Shaping a minibinder against a DUF2513 protein

The target is a DUF2513 domain-containing protein from Bacillaceae. Its sequence is: MKREMDLIKTILLYLEANARPDKWIRGLNVEGYTEDQVYYHIKLLTETRLIEGRDAGIDQYFMWYASTLTWEGHEFLESIRNEAVWNKIQEIVKDKGGSISMEVLKSLAIKVSESLFLS

The starting binder is a helical miniprotein of 71 residues: MSEEFAKKFFKFVKKEYKKFKKKHGREPDKSERAKIFVKFGKALPDAPSPEQQEFIKKMNKEKDLEKEINQ

A model of the two together, with the target as the first chain:
Amino acid sequence: MKREMDLIKTILLYLEANARPDKWIRGLNVEGYTEDQVYYHIKLLTETRLIEGRDAGIDQYFMWYASTLTWEGHEFLESIRNEAVWNKIQEIVKDKGGSISMEVLKSLAIKVSESLFLS
Amino acid sequence: MSEEFAKKFFKFVKKEYKKFKKKHGREPDKSERAKIFVKFGKALPDAPSPEQQEFIKKMNKEKDLEKEINQ
Repeated sequence: MKREMDLIKTILLYLEANARPDKWIRGLNVEGYTEDQVYYHIKLLTETRLIEGRDAGIDQYFMWYASTLTWEGHEFLESIRNEAVWNKIQEIVKDKGGSISMEVLKSLAIKVSESLFLS
Repeated sequence: MSEEFAKKFFKFVKKEYKKFKKKHGREPDKSERAKIFVKFGKALPDAPSPEQQEFIKKMNKEKDLEKEINQ
């Protein structure tokens, strides 16, 4: 299942706006994306420490629940909230054929943000 | 894990097993059982807590589940 950059940002923004202490969000419905795509991205963001998430799957039924952004997740979201930073990141990812790991993506967000604010 | 959550779970599953048996003339298999459990989790007002989700997963592995729900 492919990583979708717009879906990553959408999930992070959704959690920023809607996350509550000790509550779990089980059914994010993101227009234009399947339930499985959303679950896959929750798994991805959890494994890279950007959000608090957990595996809620039962046998063949793939499901992931999300809770809150981590501190690292908040920092990443602040970097990519700037449209110039986000557009540049997506351009770089596209030039690499979409073959950039999440750890590289996190580092890239920092570098691009610094690049735009330093002379 | 609360006793009330377990009672709600078994009541829901018993009802779903009865409906399935009436429609198909047989007990749900393992895959069909998992679907009923997913349906229970989605029917709750809030997402199950980690403890509640582990209870559901444990019951999915229960060999004699049908005996438990028919009592």

The site consists mostly of loops and strands. On the target, Ile58, Tyr61, Met63 and Tyr65 offer a hydrophobic surface, accompanied by charged Arg54, Asp55 and Asp59 and a loop bearing Lys23, Trp24 and Arg26. The binder meets them with its second helix, its third helix and the connecting loop.

None of these binders has been made or assayed, so every structure and outcome here is computed. Each variant is compared with the incumbent, the best design so far, and its swaps carry forward only if it takes that place.

What happens with V38A+P45T?

Prediction: The pair is expected to hurt. The binder's Val38, in the second helix, nestles against target Ile58, Tyr61 and Met63, while its loop residue Pro45 only grazes Arg26. The variant cannot be placed reliably on the target. Alanine may be too small for the hydrophobic patch, though losing proline could also loosen the loop.

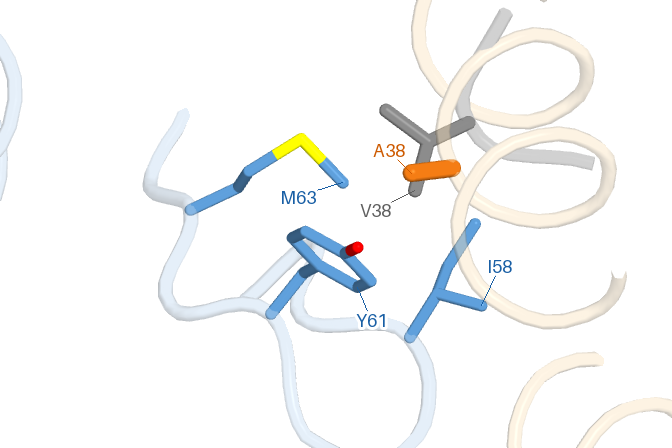
V38A beside target Ile58, Tyr61 and Met63, with the old side chain gray, the new one orange and target residues blue. In every panel, a dashed line is a polar contact in that particular model; some don't hold up in repeat predictions, and the text doesn't count them.

How does G41M+D46E fare?

Prediction: It is computed to be favorable and becomes the incumbent. In the second helix, Met41 keeps glycine's backbone hydrogen bond to target Arg26 and adds packing against Ile58, Met63 and Tyr65. In the binder's loop, Glu46 preserves aspartate's salt bridge to target Lys23 and backbone bond to Arg26. Added hydrophobic contact is a plausible reason, but the swaps are not separated.

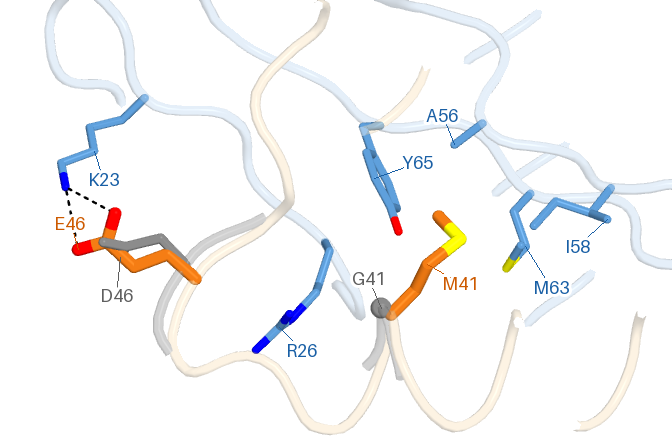
G41M+D46E with target Lys23, Arg26, Ile58, Met63 and Tyr65.

What about D29T+A47P?

Prediction: These swaps are predicted to be harmless, with no real gain, and the incumbent stays. Like alanine, the binder's Pro47 rests against target Trp24, Arg26 and Tyr65. Position 29, in an earlier binder loop, makes no lasting contact either way.

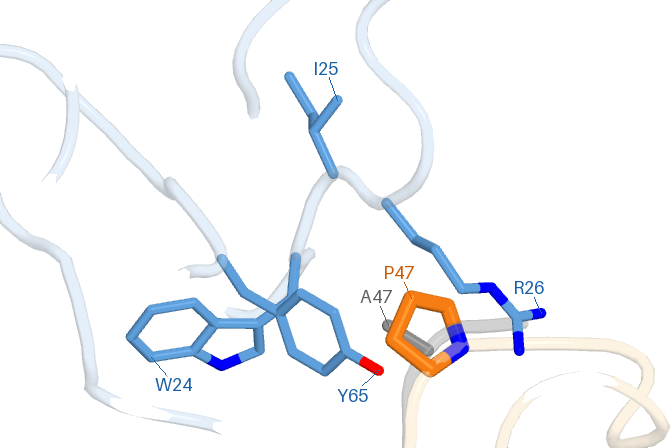
A47P with target Trp24, Arg26 and Tyr65.

What does K30R+K35N do?

Prediction: The computed effect is neutral, so neither swap is kept. In the second helix, Arg30 retains lysine's salt bridge to target Asp59 and adds some packing there. The binder's Asn35 still lies against target Tyr61 and now hydrogen-bonds to it. Extra contacts need not add up to a better design.

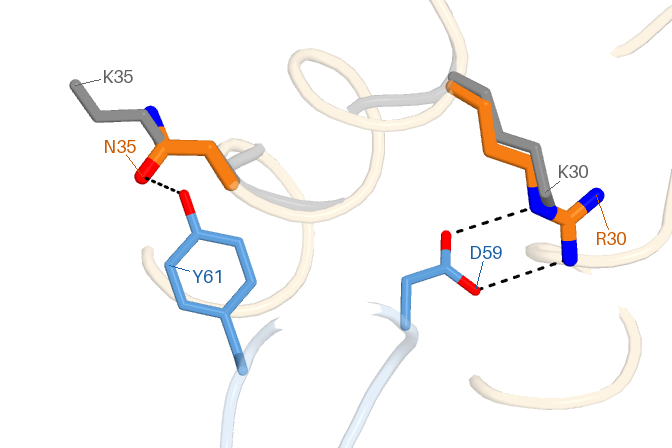
K30R+K35N with target Asp59 and Tyr61.

How does A34L+P50V compare?

Prediction: It is expected neither to help nor to hurt, and is set aside. Binder position 34, in the second helix, trades target Asp59 for Ile58 while keeping Tyr61. In the third helix, Val50 holds on to target Arg54 but loses Trp24. Elsewhere, the binder's Lys42 gains a hydrogen bond to target Tyr61 as its Ser31, Lys35 and Val38 shed contacts, so gains and losses may cancel.

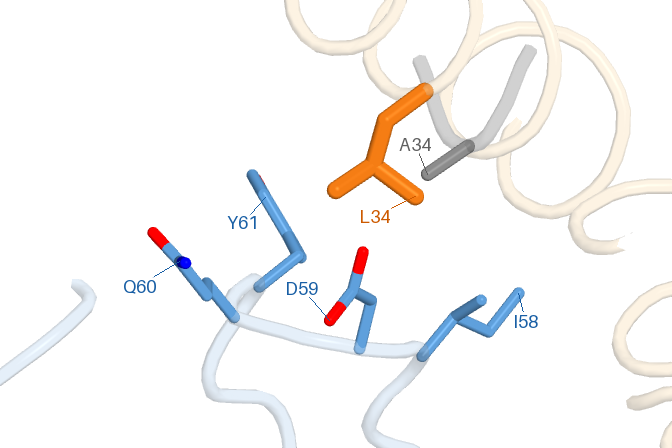
A34L with target Ile58, Asp59 and Tyr61.

What comes of L44R+Q53E?

Prediction: This variant is predicted to be very harmful. In the incumbent, loop residue Leu44 makes a backbone hydrogen bond to target Arg26, and third-helix Gln53 bonds to target Arg54 and the Asp55 backbone while touching Ala56. No dependable binding arrangement emerges afterward. Arginine near target Arg26, or glutamate near Asp55, could bring like charges together.

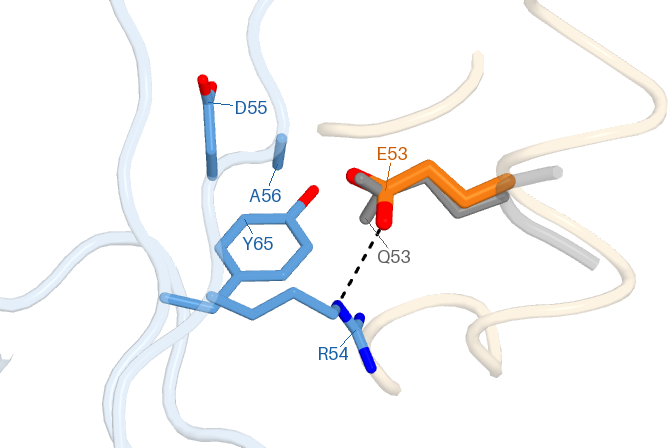
Q53E with target Arg54, Asp55 and Ala56.

And V38Y+N60K?

Prediction: The result is computed to be unfavorable. The swaps replace the binder's Val38 on the hydrophobic patch and its third-helix Asn60, which touches target Ile58 and hydrogen-bonds to Asp59. The new complex is too uncertain to read. Tyrosine may be too bulky where alanine seemed too small.

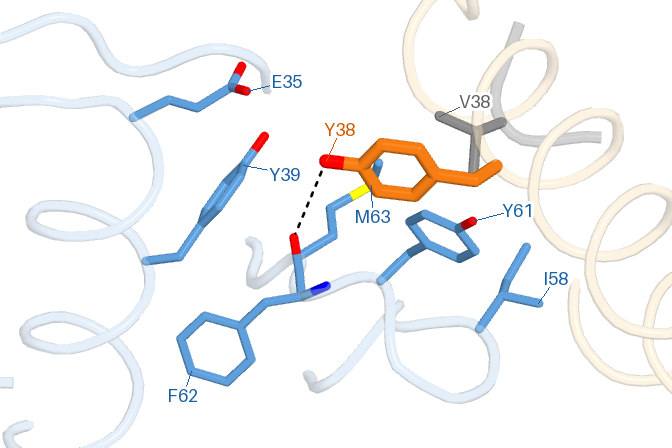
V38Y with target Ile58, Tyr61, Met63 and nearby residues.

What is the effect of R33M+Q53L?

Prediction: It is predicted to be harmless but no better, and is not adopted. The binder's Leu53 replaces glutamine's hydrogen bonds with packing against target Arg54 and Ala56. Its Lys57 gains contact with Ala56, while its Pro48 loses a backbone bond to Arg54. Second-helix position 33 has no stable contact before or after.

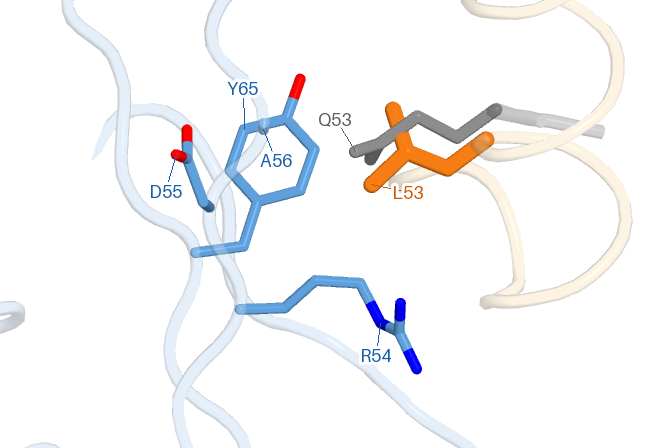
Q53L with target Arg54, Asp55 and Ala56.

How does K30R+S31Y turn out?

Prediction: The pair is expected to help, and both swaps carry forward. In the second helix, Ser31 hydrogen-bonds to target Gln60; Tyr31 instead makes a backbone bond and lies against that residue. The binder's Arg30 again adds packing to its salt bridge with target Asp59, and its Glu46 gains packing with Lys23. K30R was part of a neutral pair earlier, which points toward the tyrosine without proving it.

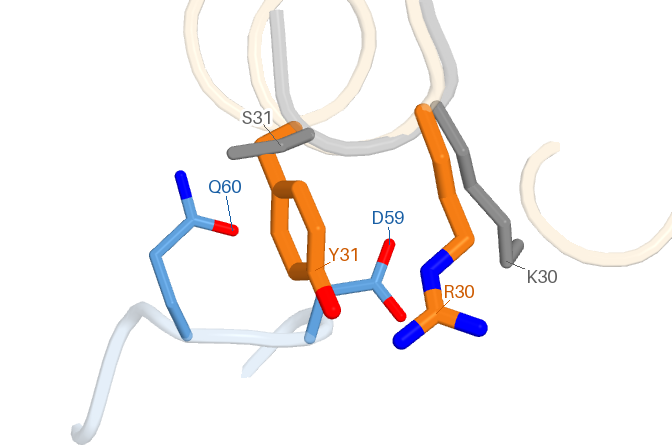
K30R+S31Y with target Asp59 and Gln60.

What happens with Y31F+S49N?

Prediction: Little change is expected, and the incumbent holds. The binder's Phe31 meets target Gln60 just as tyrosine does, suggesting that the hydroxyl is dispensable. In the binder's loop, position 49 only skims target Arg54 either way, and Pro48 loses contact with target Tyr65.

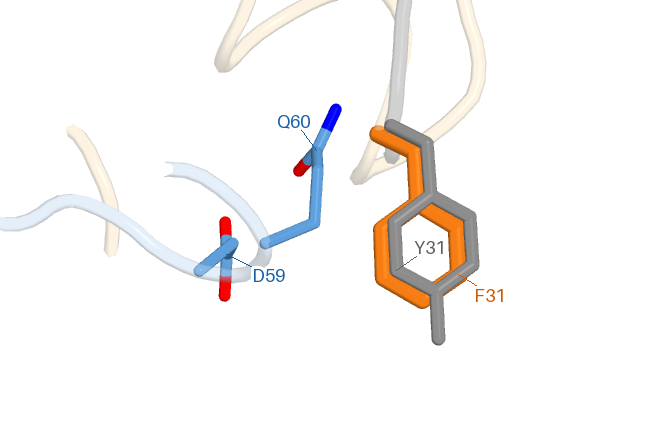
Y31F with target Asp59 and Gln60.

What about K57R+N60K?

Prediction: These third-helix swaps are computed to be neutral and are dropped. Arg57 keeps lysine's bond to the target's Asp55 backbone, adds a salt bridge to Asp55 and a bond to the Gly57 backbone, and leaves Ala56. The binder's Lys60 stays against target Ile58 and turns the hydrogen bond with Asp59 into a salt bridge. Its tolerance here casts suspicion on V38Y in the earlier pairing.

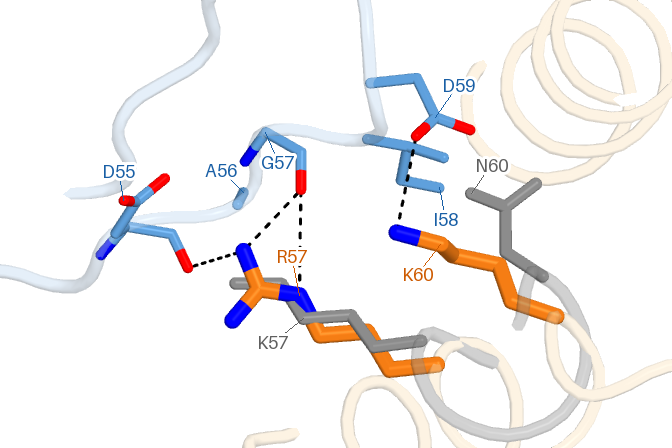
K57R+N60K with target Asp55, Gly57, Ile58 and Asp59.

What does P45R+I56M do?

Prediction: It is expected to hurt badly. The binder's Pro45 and third-helix Ile56 only brush target Arg26 and Ile58, respectively, yet the variant has no trustworthy placement. Such light contacts do not explain the loss. Proline may be holding the loop in shape.

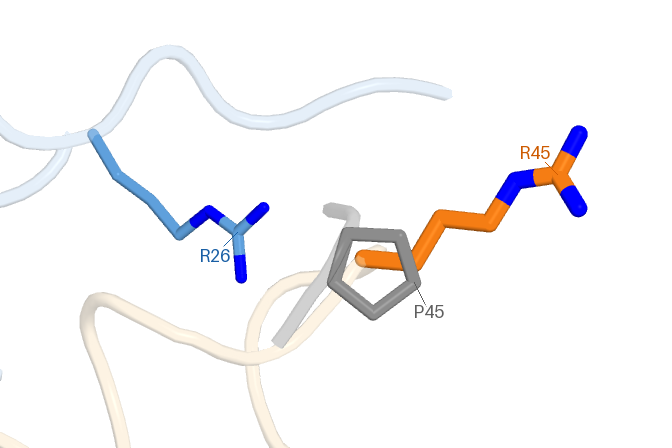
P45R with target Arg26.

How does M41G+N60A fare?

Prediction: The pair is predicted to be harmless, though it does not displace the incumbent. The binder's Gly41 keeps the backbone bond to target Arg26 but loses methionine's packing, and its Ala60 scarcely reaches Ile58 and Asp59. Meanwhile, binder Ala34 and Phe37 settle against target Ile58, and binder Tyr31 against Tyr61. This repacking may compensate, and Met41 appears not to be essential.

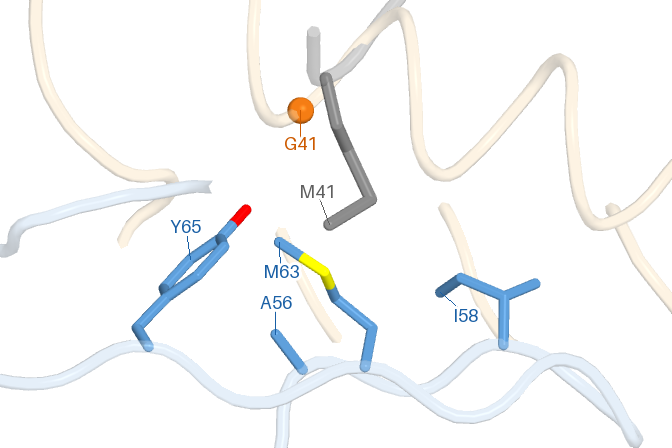
M41G with target Ile58, Met63 and Tyr65.

What comes of R30S+P50A?

Prediction: This combination is computed to be unfavorable. The binder's Ser30 loses the salt bridge and packing with target Asp59, while its Ala50 leaves Trp24 and hardly reaches Arg54. Binder Tyr31 and Ala34 also shift partners. The lost charge pair is a reasonable suspect, but either swap could contribute.

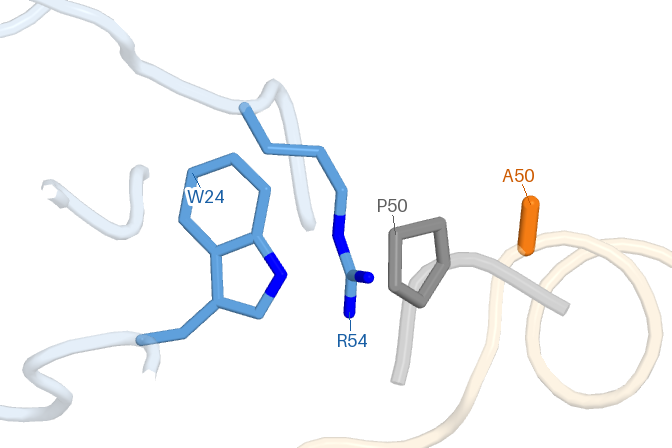
P50A with target Trp24 and Arg54.

And Q53L+N60G?

Prediction: Together they are predicted to be helpful, giving a new incumbent. The binder's Leu53 exchanges a hydrogen bond to target Arg54 for packing and stays against Ala56, while its Gly60 largely withdraws from Ile58 and Asp59. Binder Ala34 leaves target Asp59 and Tyr61 for Ile58, where binder Phe37 joins it. Binder Tyr31 trades its backbone bond to Gln60 for contact with Tyr61. Both Q53L and similar repacking appeared in neutral variants, so the benefit may depend on the combination.

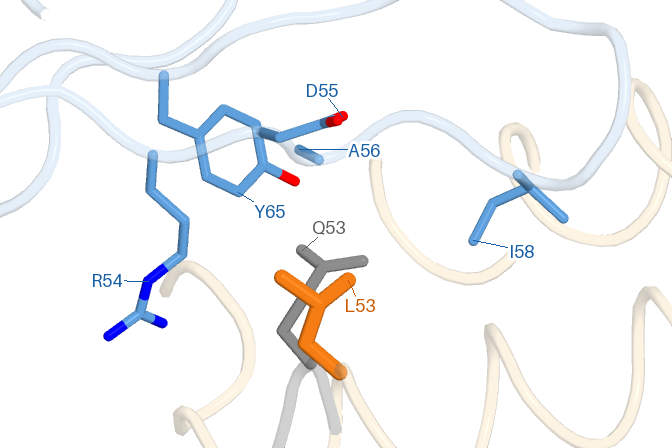
Q53L with target Arg54, Ala56 and Ile58.

How does K42F+P50E compare?

Prediction: It is expected to help, and both swaps are kept. In the second helix, Lys42 forms a salt bridge with target Glu35; Phe42 instead lies against target Arg26, Gly27 and Met63. The binder's Glu50 has only slight contact with target Arg54, where proline packed, and its Pro48 loses a backbone bond there. The ring's broad nonpolar face seems the likelier source of the gain, although it is not tried alone.

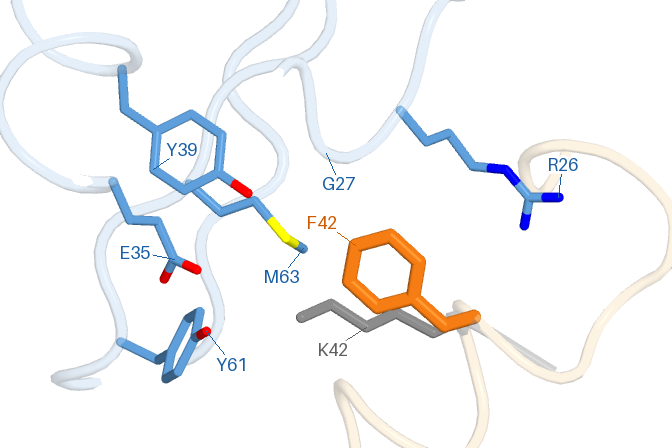
K42F with target Arg26, Gly27, Glu35 and Met63.

What is the effect of Y31M+G60P?

Prediction: The variant is computed to be strongly unfavorable. The binder's Met31 keeps target Gln60 but loses Tyr61, and its Pro60 gives up glycine's faint contacts. Gains at binder Arg30, Ala34 and Pro48 do not rescue it. Proline lacks a backbone amide hydrogen and may distort the third helix, and losing the aromatic ring could add to the cost.

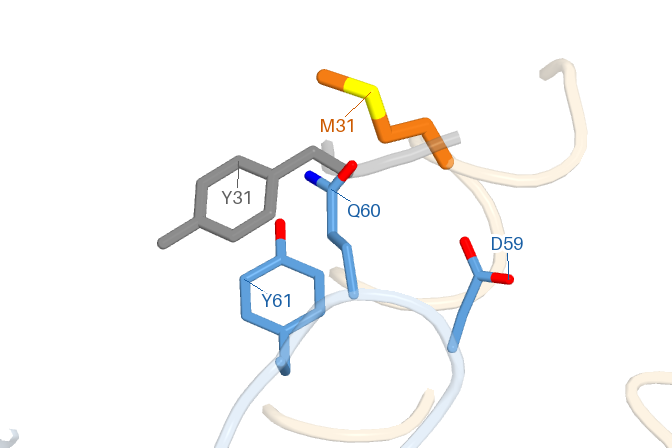
Y31M with target Asp59, Gln60 and Tyr61.

What happens with P45E+S49P?

Prediction: These loop swaps are predicted to be very harmful. In this incumbent, Pro45 makes a backbone hydrogen bond to target Arg26, and the binder's Ser49 lightly touches Arg54. The variant finds no convincing fit. Removing one proline and inserting another may reshape the backbone that holds Arg26.

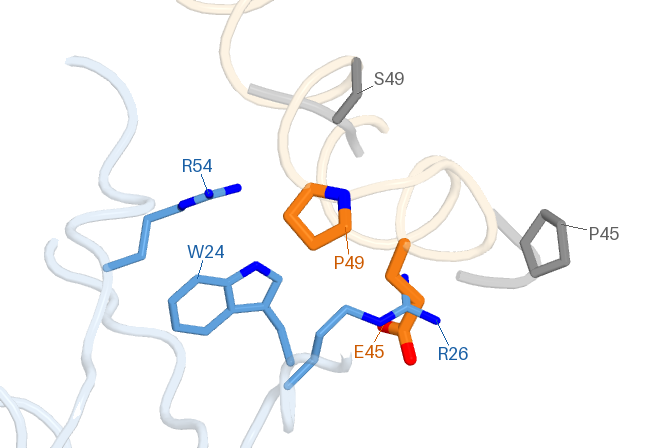
P45E+S49P, laid onto the earlier design's pose, with target Trp24, Arg26 and Arg54.

The best design overall carries K30R+S31Y+G41M+K42F+D46E+P50E+Q53L+N60G. It is predicted to be far better than the start, and its interface is modelled with confidence. Its sequence is: MSEEFAKKFFKFVKKEYKKFKKKHGREPDRYERAKIFVKFMFALPEAPSEEQLEFIKKMGKEKDLEKEINQ

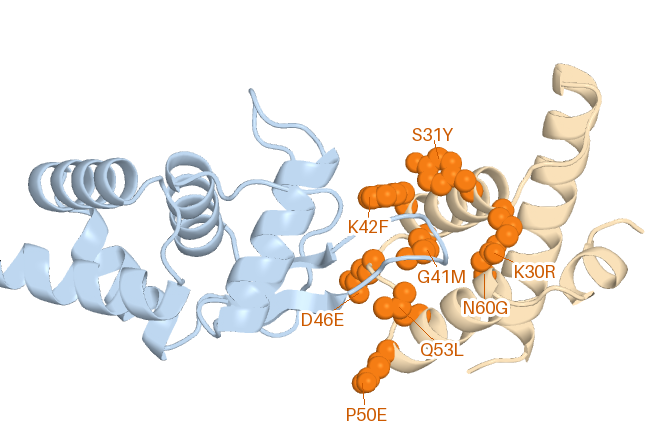
The whole final complex, with the target pale blue, the binder pale orange and side chains that differ from the start as orange spheres.

The predictions favor a second helix that covers target Ile58, Tyr61 and Met63 with nonpolar side chains. On the binder, that means compact valine at 38, supported by Ala34 and Phe37, with methionine at 41 and phenylalanine at 42, though Met41 can be lost in one pairing. They also favor an aromatic ring at binder position 31, beside target Gln60, and a positive charge at 30, facing Asp59.

In the connecting loop, the predictions favor a backbone that hydrogen-bonds to target Arg26, with the binder's Leu44 and Pro45 intact, an acid at 46 for target Lys23, and alanine or proline at 47. In the third helix, leucine or glutamine suits 53, lysine or arginine suits 57, and 60 accepts several residues, with glycine in the best design.

Because every swap comes paired, the warnings are inferences. The predictions argue against shrinking or greatly enlarging the binder's Val38, replacing Pro45, stripping the charge from 30, introducing proline at 49 or 60, and placing arginine at 44 or glutamate at 53.